# Design review: a nanobody against staphylococcal VraC

The target was the Staphylococcus protein VraC, with this sequence: MERYLKDGHEVREVIFNDKEVDIYNQLFGDELTNTVPPLMCAKLWPEFTLFQEFTENEILLKETEVTQIQPLSVNEYYLAHMYIVGCKKVRQYMKYIVKLEINKNKYKCISITQTFLECI

The starting binder was a nanobody (VHH) of 120 residues: EVQLVESGGGVVQPGGSLRLSCAASGFTGSFDTMYWYRQAAGIERELIASIGSNGNTYYVDSVKGRFTISRDNSENTMYLQMNSLRAEDTGLYYCAAFVWDLFGGLKKYWGQGTLVTVSS

Predicted structure:
Amino acid sequence: MERYLKDGHEVREVIFNDKEVDIYNQLFGDELTNTVPPLMCAKLWPEFTLFQEFTENEILLKETEVTQIQPLSVNEYYLAHMYIVGCKKVRQYMKYIVKLEINKNKYKCISITQTFLECI
Amino acid sequence: EVQLVESGGGVVQPGGSLRLSCAASGFTGSFDTMYWYRQAAGIERELIASIGSNGNTYYVDSVKGRFTISRDNSENTMYLQMNSLRAEDTGLYYCAAFVWDLFGGLKKYWGQGTLVTVSS
């Protein structure tokens, strides 16, 4: 049974509260800020139903690419768009390339692309 | 040694209610998003509800308005209140949870399942 993968796109309203961000910053010894660390956005994947398509088997994170155009503020709502950019079988793995774009209104703030390998 | 243990399953008539619990043991951190899945006989396991660490919830259309997910972060415990149960709700109900590793990695833990039977 194939998993897919057709043009997958899911939109969710998201918010990062100041407590989550404070905990993250304290773990790295960083100063407390009102902005969300960009890599913390990868925390959102489990909230997307599209992400479940490749999490029944063990997955390995292979690559991460992050672009910040504007910082995210804590305690503010944003629209998060998840896209499945690519899906390809490579030997005994399925390779998934997924992209997250976080927007305020129509302005892009953060883009993160991660490549996962699922053992099949 | 992290284990998720479901409880609260049983036999109930159509229109009835059940409350499922999912408790963690062997875990010293905090779970990110927690999930309820169900699996009917001969069908792949499906996500039915989720709740993020900040309280954001998601429900599939077939349970929206009838099921309520909740969590107690201080106890790493999650609940599913199921009302107005129907025969098609019969199945094994699994909890699952992600732990985010702060560098973009994710690990998913699964419970063993608790059986819910809705029969007249």

## The site

The target surface under review had three parts. The first was a strand and loop running from R12 to N17, with the helical residue E20 nearby. The second was a largely helical stretch from M40 to Q52, where charged K43 and E47 lay among W45, P46 and F51. The third ran from loop residues T55 and E58 into the hydrophobic strand I59 to L61, and included F116 from another strand.

Every structure and outcome here was a computed prediction, and none was tested by experiment. Residues are numbered sequentially along each chain, without an antibody numbering scheme. All substitutions were in the binder, and each design was compared with its parent sequence, the best one available at that point.

## CDR1 and CDR2 at the target helices

The first design combined T33->V + S53->L + G105->V, one substitution in each of the binder's three CDR loops. The original residues had no contacts to assign, because the starting binder could not be placed reliably on the target. Predicted binding moved sharply upward, and this design became the parent sequence.

V33 in CDR1 now rested against target P46 and E47, L53 in CDR2 lay against target E20, and V105 in CDR3 grazed target I59. The nonpolar side chains plausibly suited the proline ring and the aliphatic stems of the glutamates, although the gain could not be assigned to any one substitution.

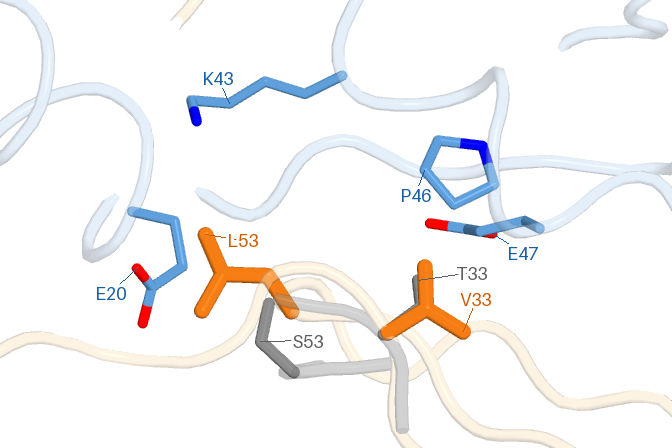
T33->V + S53->L beside target E20, K43, P46 and E47, with old side chains in gray, new ones in orange and target residues in blue. The close-ups each come from a single predicted structure, whose polar contacts are dashed; only those that persist from model to model count as bonds in the text.

## CDR2 along the target strand and loop

N56->L replaced a CDR2 asparagine that lay against target V14 and hydrogen-bonded to target E47 and the backbone of target I15. With leucine introduced, binding was predicted to weaken greatly, and the parent was kept. The model no longer settled on a binding mode. Leucine is close to asparagine in size, but its side chain cannot form hydrogen bonds, so it probably left those polar partners unsatisfied.

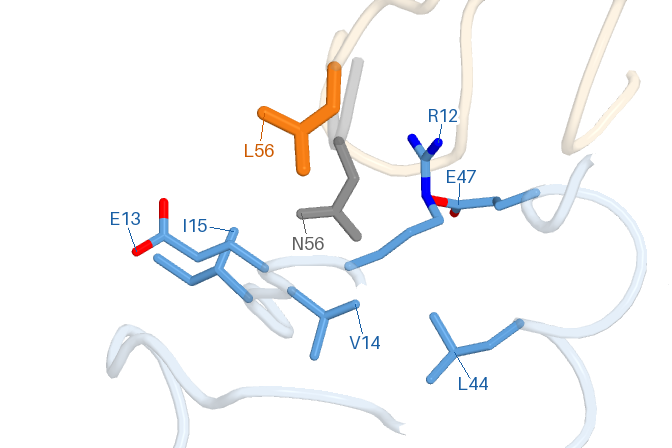
N56->L beside target R12 to I15, L44 and E47.

The next design was L53->Y + N54->D + V105->R. In the parent, L53 met target E20 and V105 brushed target I59, while N54 rested on target F16 and hydrogen-bonded with target N17. The predicted consequence was much weaker binding, with no dependable placement. Aspartate would have exchanged an amide donor for a negative charge near target E20, a possible cause, though the tyrosine or arginine could also have contributed.

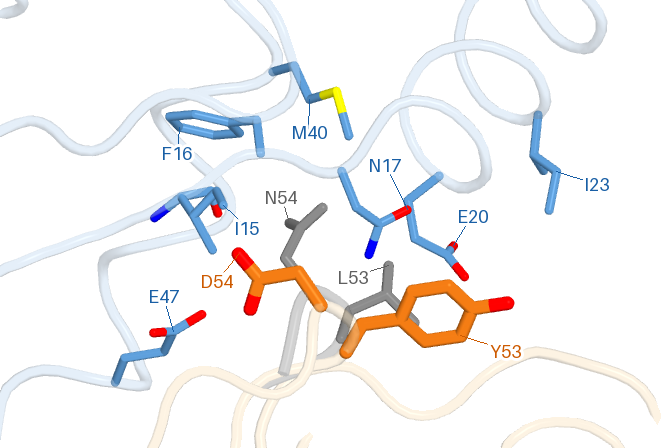
N54->D + L53->Y laid onto the parent's pose, near target I15, F16, N17 and E20.

L53->N + N54->T + N56->T altered the CDR2 residue facing target E20, along with the asparagines that engaged target V14 to N17 and E47. The model classed the combination as strongly affinity-reducing and gave no reliable complex. All the incoming residues were polar, which suggested that polarity alone was insufficient and that the reach and direction of each group mattered.

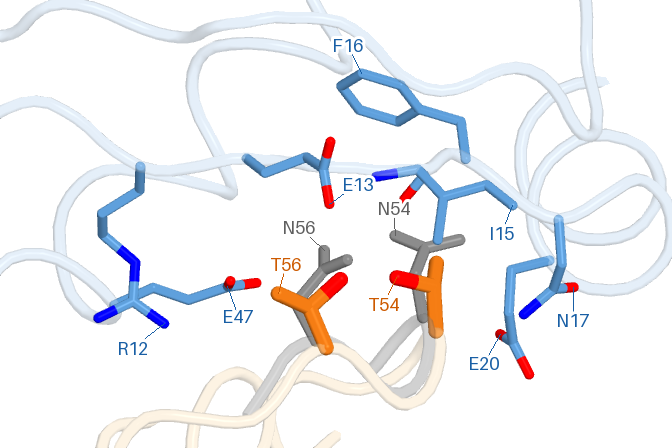
N54->T + N56->T overlaid on the parent's pose, with target R12, I15, F16, N17 and E47.

G52->S + N54->G + T57->A changed the asparagine at target F16 and N17, plus two CDR2 residues in light contact: G52 with target E47, and T57 with target R12. Introduced into the parent, the set produced a large loss in predicted binding and left the binder's position uncertain. Removal of the N54 side chain was a reasonable suspect, but this design did not separate it from the other changes.

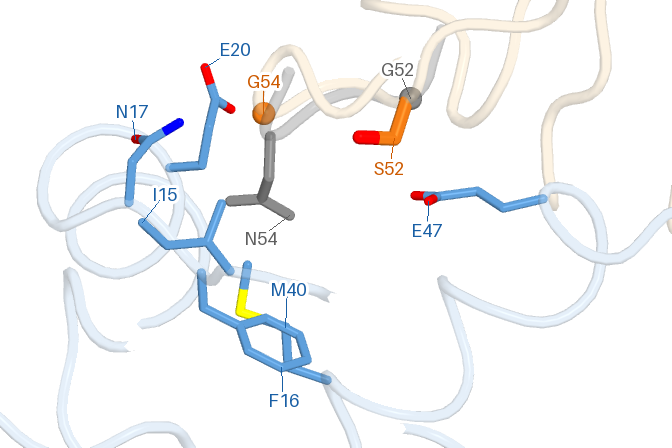
N54->G + G52->S superimposed on the parent's pose, near target F16, N17, E20 and E47.

## CDR1 and CDR3 around target K43 and P46

D32->E + F98->L + W100->I involved the middle of the site. D32 in CDR1 had formed a salt bridge with target K43. In CDR3, F98 had contacted target P46 and Q52, and W100 had lain against target K43, I59 and F116. Per the model, binding moved steeply downward, and no convincing complex remained. Isoleucine probably could not cover the surface spanned by the tryptophan ring, and the longer acid may have fitted the salt bridge less well. Neither effect was isolated.

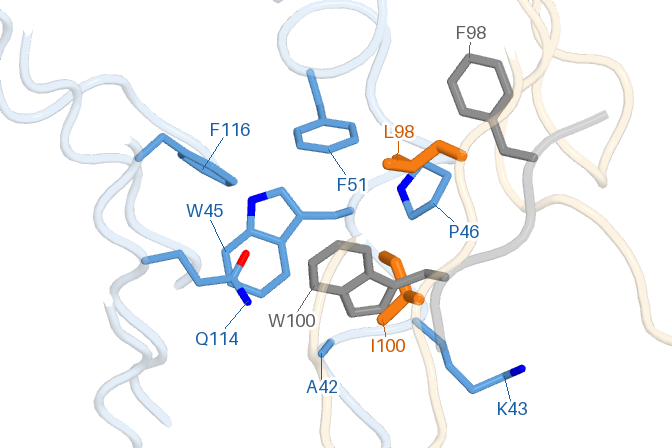
W100->I + F98->L among target K43, W45, P46, F51 and F116.

## CDR2 at target F16 and N17

N54->H changed only the residue that sat on target F16 and hydrogen-bonded with target N17. With histidine there, binding was expected to weaken severely, and the binder lost its defined placement. Histidine can donate and accept hydrogen bonds, so the likely difficulty was the bulk or geometry of its ring so close to the target backbone.

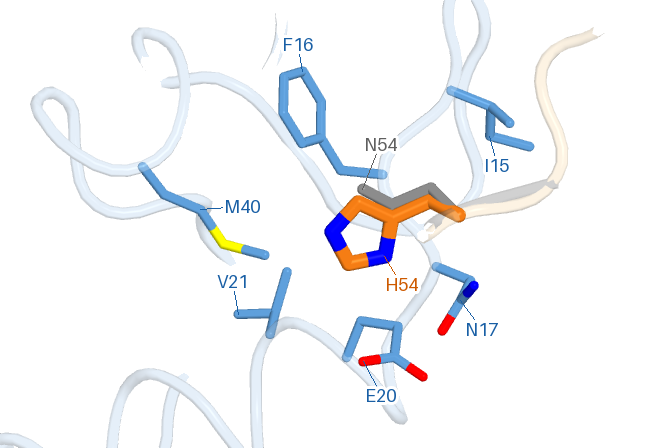
N54->H laid onto the parent's pose, beside target I15, F16, N17 and E20.

G52->N + N54->Q + L102->Y lengthened the same asparagine, added a side chain where glycine had skimmed target E47, and replaced a CDR3 leucine that had no persistent target contact. The computed consequence was greatly weakened binding, without a trustworthy pose. Glutamine may have carried the amide past its partner, and asparagine at position 52 may have crowded the loop, but the causes could not be separated.

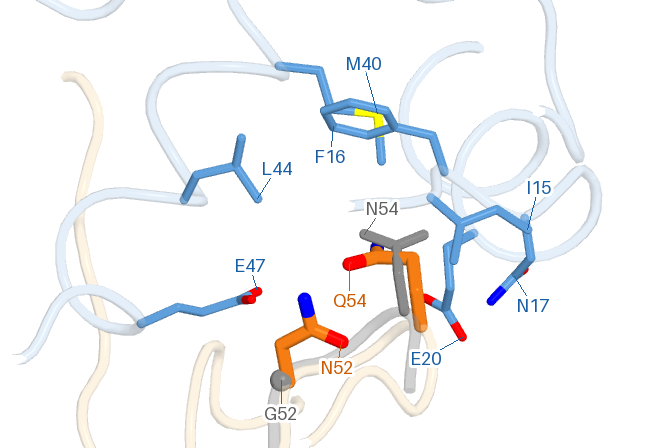
N54->Q + G52->N overlaid on the parent's pose, with target F16, N17, L44 and E47.

## The CDR3 periphery and the surface around target P46

L102->R put a charged side chain in place of that CDR3 leucine, which had no regular partner on the target. The prediction marked it as affinity-enhancing, and it was carried forward in the parent sequence.

Arginine made no lasting target contact either. Elsewhere, binder W100 gained packing against target W45 and P46, while binder L106 lost its contact with target F51. An exposed position may have suited arginine better and let the loop settle differently, but no direct contact explained the gain.

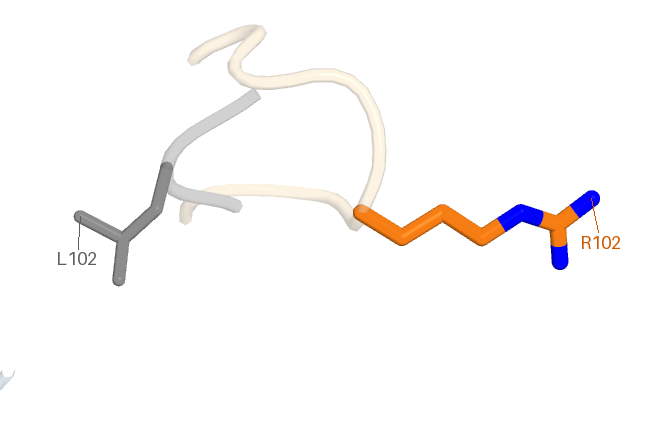
L102->R with the earlier binder laid onto the new pose, and no target residue near enough to draw.

V33->A trimmed the CDR1 side chain that touched target P46 and E47. It produced essentially no net change in modelled binding, so valine stayed. Alanine still reached target P46 but no longer E47. Binder L53 picked up target K43, and binder W100 lost target P46. These shifts may have balanced out, and valine's extra reach appeared dispensable.

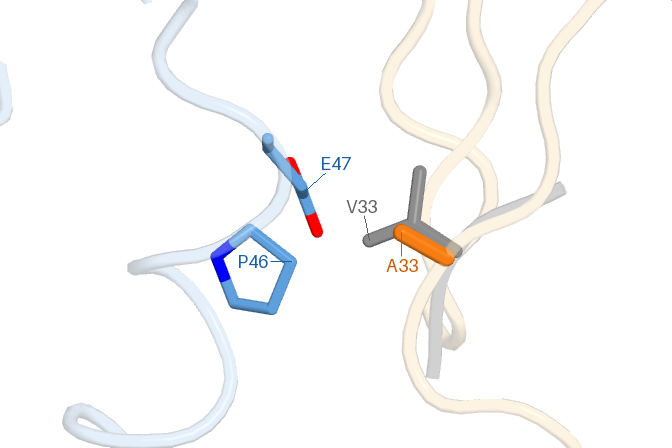
V33->A next to target P46 and E47.

## The CDR2 asparagines

N56->L was made again, now in the parent carrying R102, where the asparagine still contacted target V14 and hydrogen-bonded to target I15 and E47. Computed binding moved far downward, and the complex was again poorly defined. The same result in two backgrounds supported the inference that this position depended on its hydrogen bonds.

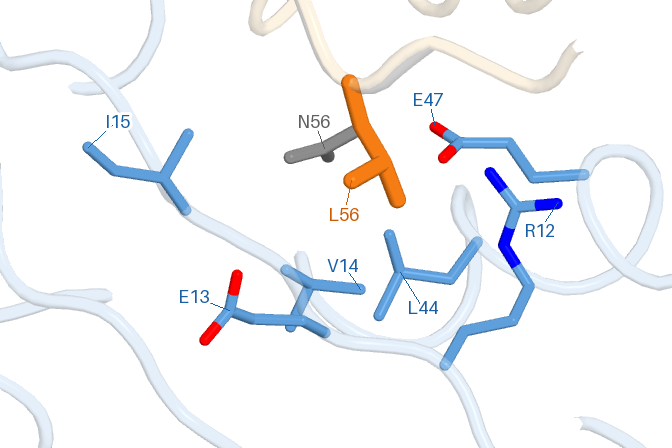
N56->L superimposed on the parent's pose, beside target V14, I15 and E47.

N54->G, on its own, removed the side chain that engaged target F16 and the backbone of target N17. With glycine in place, binding was predicted to become much weaker.

The binder could still be positioned, but G54 only brushed target N17 and E20. In CDR3, binder W100 lost its packing with target W45, P46 and F51, while binder L106 regained target F51. The asparagine therefore seemed to help seat the whole binder as well as making local contacts.

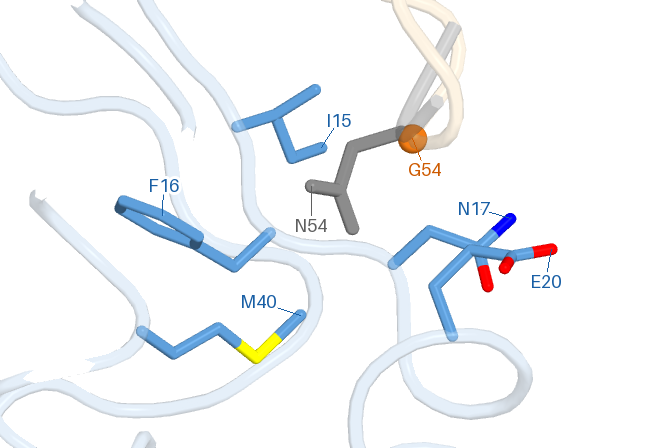
N54->G near target I15, F16, N17 and E20.

## The base of CDR3

F98->A removed an aromatic ring that, in this parent, made only glancing contact with target P46. The predicted consequence was strengthened binding, and the design became the new parent sequence. A98 had no consistent target contact, but binder L106 now rested against target T55. The ring had apparently contributed little, and removing its bulk may have let CDR3 lie more comfortably along the target.

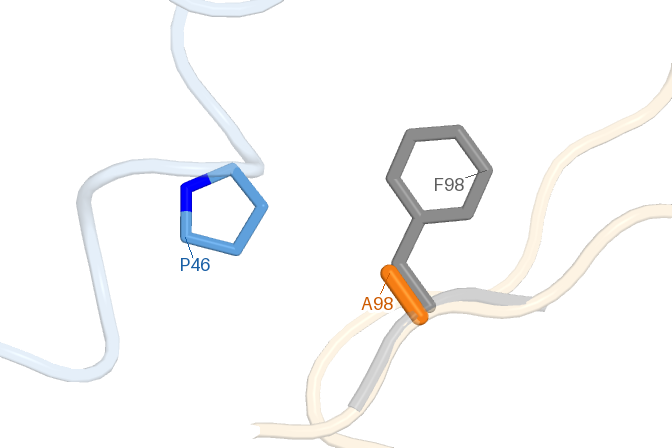
F98->A beside target P46.

## CDR1 and CDR2 from the target loop to the helices

N54->T placed a beta-branched alcohol where asparagine had contacted target F16 and hydrogen-bonded to the backbone of target N17. The model rated it strongly affinity-reducing, and the parent was kept.

Threonine still met target F16, and it hydrogen-bonded to the target I15 backbone and, through its own backbone, to target N17. These contacts did not explain so large a loss. Together with histidine and glycine, the result pointed to a need for asparagine's particular shape or backbone preferences.

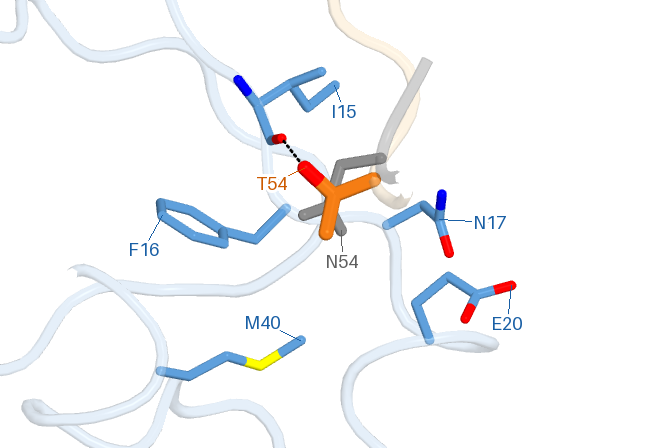
N54->T with target I15, F16, N17, E20 and M40.

V33->T + G52->S + L53->E made three positions more polar. V33 had lain against target P46 and E47, G52 had just reached target E47, and L53 had leaned on target E20. Together the substitutions produced a large loss in predicted binding, with no well-defined complex. Repulsion between the new glutamate and target E20 was a plausible cause. However, serine at position 52 had also appeared in an earlier unfavorable combination, and threonine at position 33 in the starting binder.

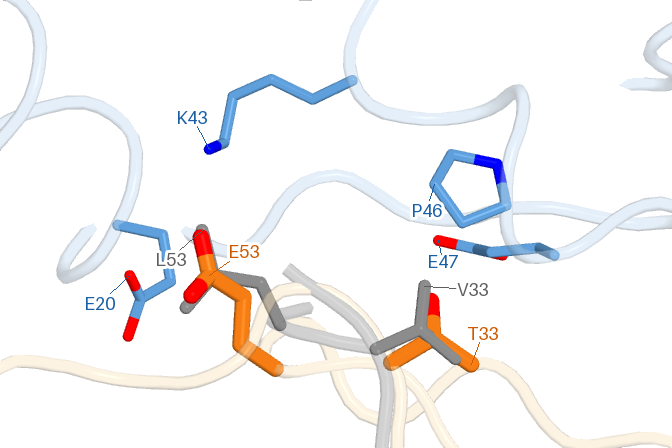
L53->E + V33->T near target E20, K43, P46 and E47.

Y35->L + L53->G + A98->Y spanned all three loops. Y35 had hydrogen-bonded to the backbone of target P46 and rested on target Q52, L53 had met target E20, and A98 had no stable partner. Modelled binding moved a long way downward.

L35 only grazed target Q52, and G53 made faint contact with target N17, E20 and E47. Y98 packed against target P46 and Q52, and binder N54 gained target E20, but binder D32 and L106 lost their packing with target K43 and T55, respectively. The new contacts probably could not offset the missing Y35 hydroxyl and L53 side chain, and renewed bulk at position 98 may have added to the cost.

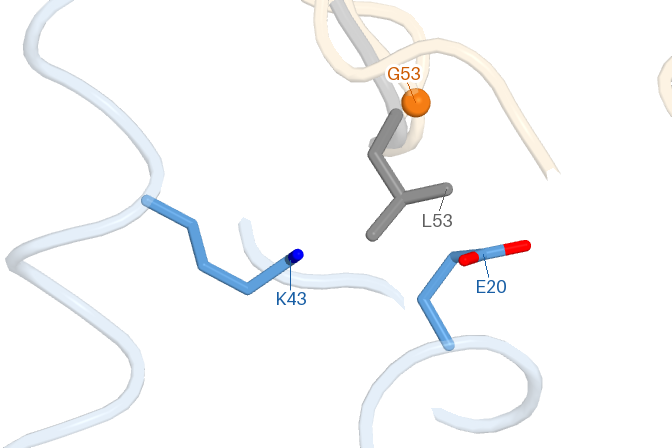
L53->G beside target E20 and K43.

## CDR3 along target T55 to L61

V105->W enlarged a CDR3 residue that by now rested against target E58. With tryptophan introduced, binding was predicted to weaken, and valine was retained. The indole spread across target E58, I59, L60 and C119, but binder N56 lost its hydrogen bond to target E47. The large ring may have shifted the binder enough to disturb CDR2, so that broader local packing came at a cost elsewhere.

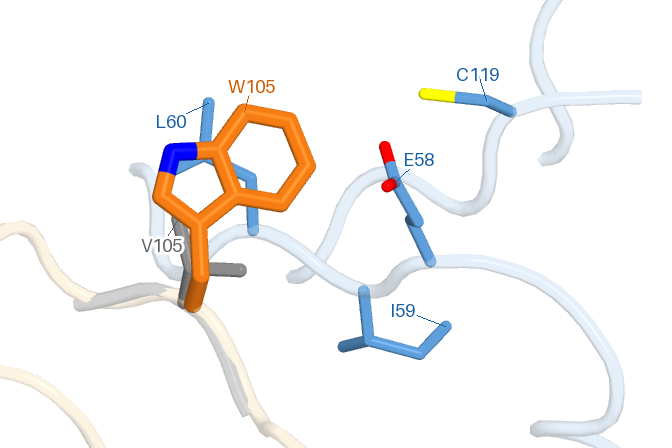
V105->W against target E58, I59, L60 and C119.

K108->G removed a CDR3 lysine that hydrogen-bonded to the side chain and backbone of target T55. The modelled consequence was far weaker binding, and the binder could no longer be placed with confidence. The lysine probably fastened this end of the loop to the target, and glycine's flexibility may have compounded its loss.

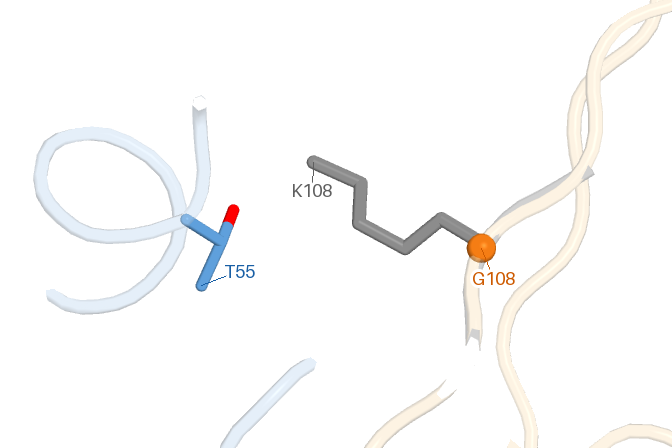
K108->G laid onto the parent's pose, next to target T55.

G104->F added an aromatic side chain to a residue whose backbone hydrogen-bonded to that of target L61. It was predicted to be about affinity-neutral and was not carried forward. Phenylalanine lay against target L61, but the backbone hydrogen bond was gone, suggesting a roughly even exchange of polar pairing for hydrophobic contact.

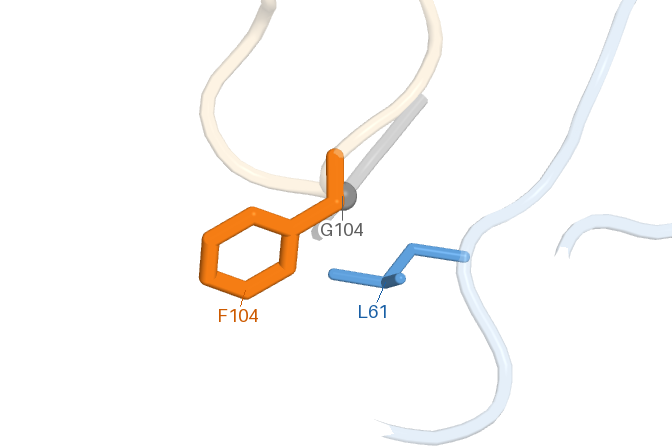
G104->F beside target L61.

## The whole interface

The best design overall carried T33->V + S53->L + F98->A + L102->R + G105->V. It had a confidently modelled interface and was predicted to bind far better than the starting binder.

Its sequence was: EVQLVESGGGVVQPGGSLRLSCAASGFTGSFDVMYWYRQAAGIERELIASIGLNGNTYYVDSVKGRFTISRDNSENTMYLQMNSLRAEDTGLYYCAAAVWDRFGVLKKYWGQGTLVTVSS

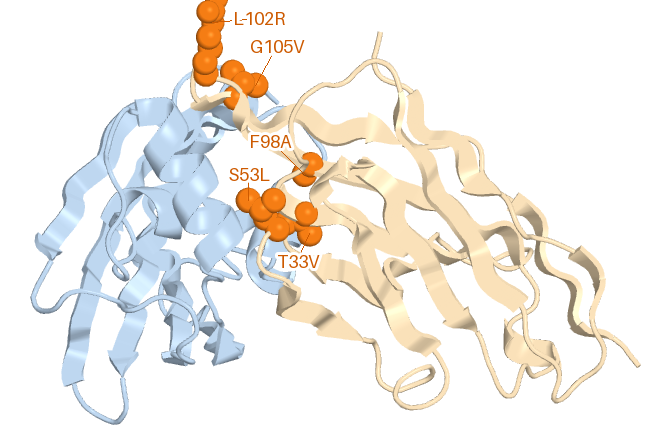
The whole final complex, with the target in pale blue, the binder in pale orange and the side chains that differ from the start as orange spheres.

## What the target surface favored

Along target V14 to N17, the predictions favored asparagine at binder positions 54 and 56, each hydrogen-bonded to the target backbone. Histidine, glycine or threonine at 54, or leucine at 56, was enough alone to cause a large predicted loss. Nearby, binder T57 hydrogen-bonded through its backbone to target R12, Y58 rested on target T49, and framework N73 hydrogen-bonded to target E20, though their individual contributions went untested.

At the target helices, the favored binder had a small nonpolar residue at position 33, valine or alanine, and leucine at 53 against target E20. Its D32 paired with target K43, its Y35 hydrogen-bonded to the target P46 backbone, and its W100 covered target W45, P46, F51, I59 and F116. Positions 32, 35, 52, 53 and 100 were changed only in combinations, so the case for keeping each was less direct.

Along target T55 to L61, the predictions favored keeping binder K108 for its hydrogen bonds and preferred valine to tryptophan at 105. Binder L106 paired backbones with target I59, K107 formed a salt bridge with target E58, and position 104 accepted glycine or phenylalanine. Away from direct contact, alanine was preferred to phenylalanine at 98, and arginine to leucine at 102. The changes to avoid, on these predictions, were replacing either of the CDR2 asparagines, removing the K108 side chain, and adding aromatic bulk at 98 or 105. With less certainty, they also argued against placing acidic residues near target E20.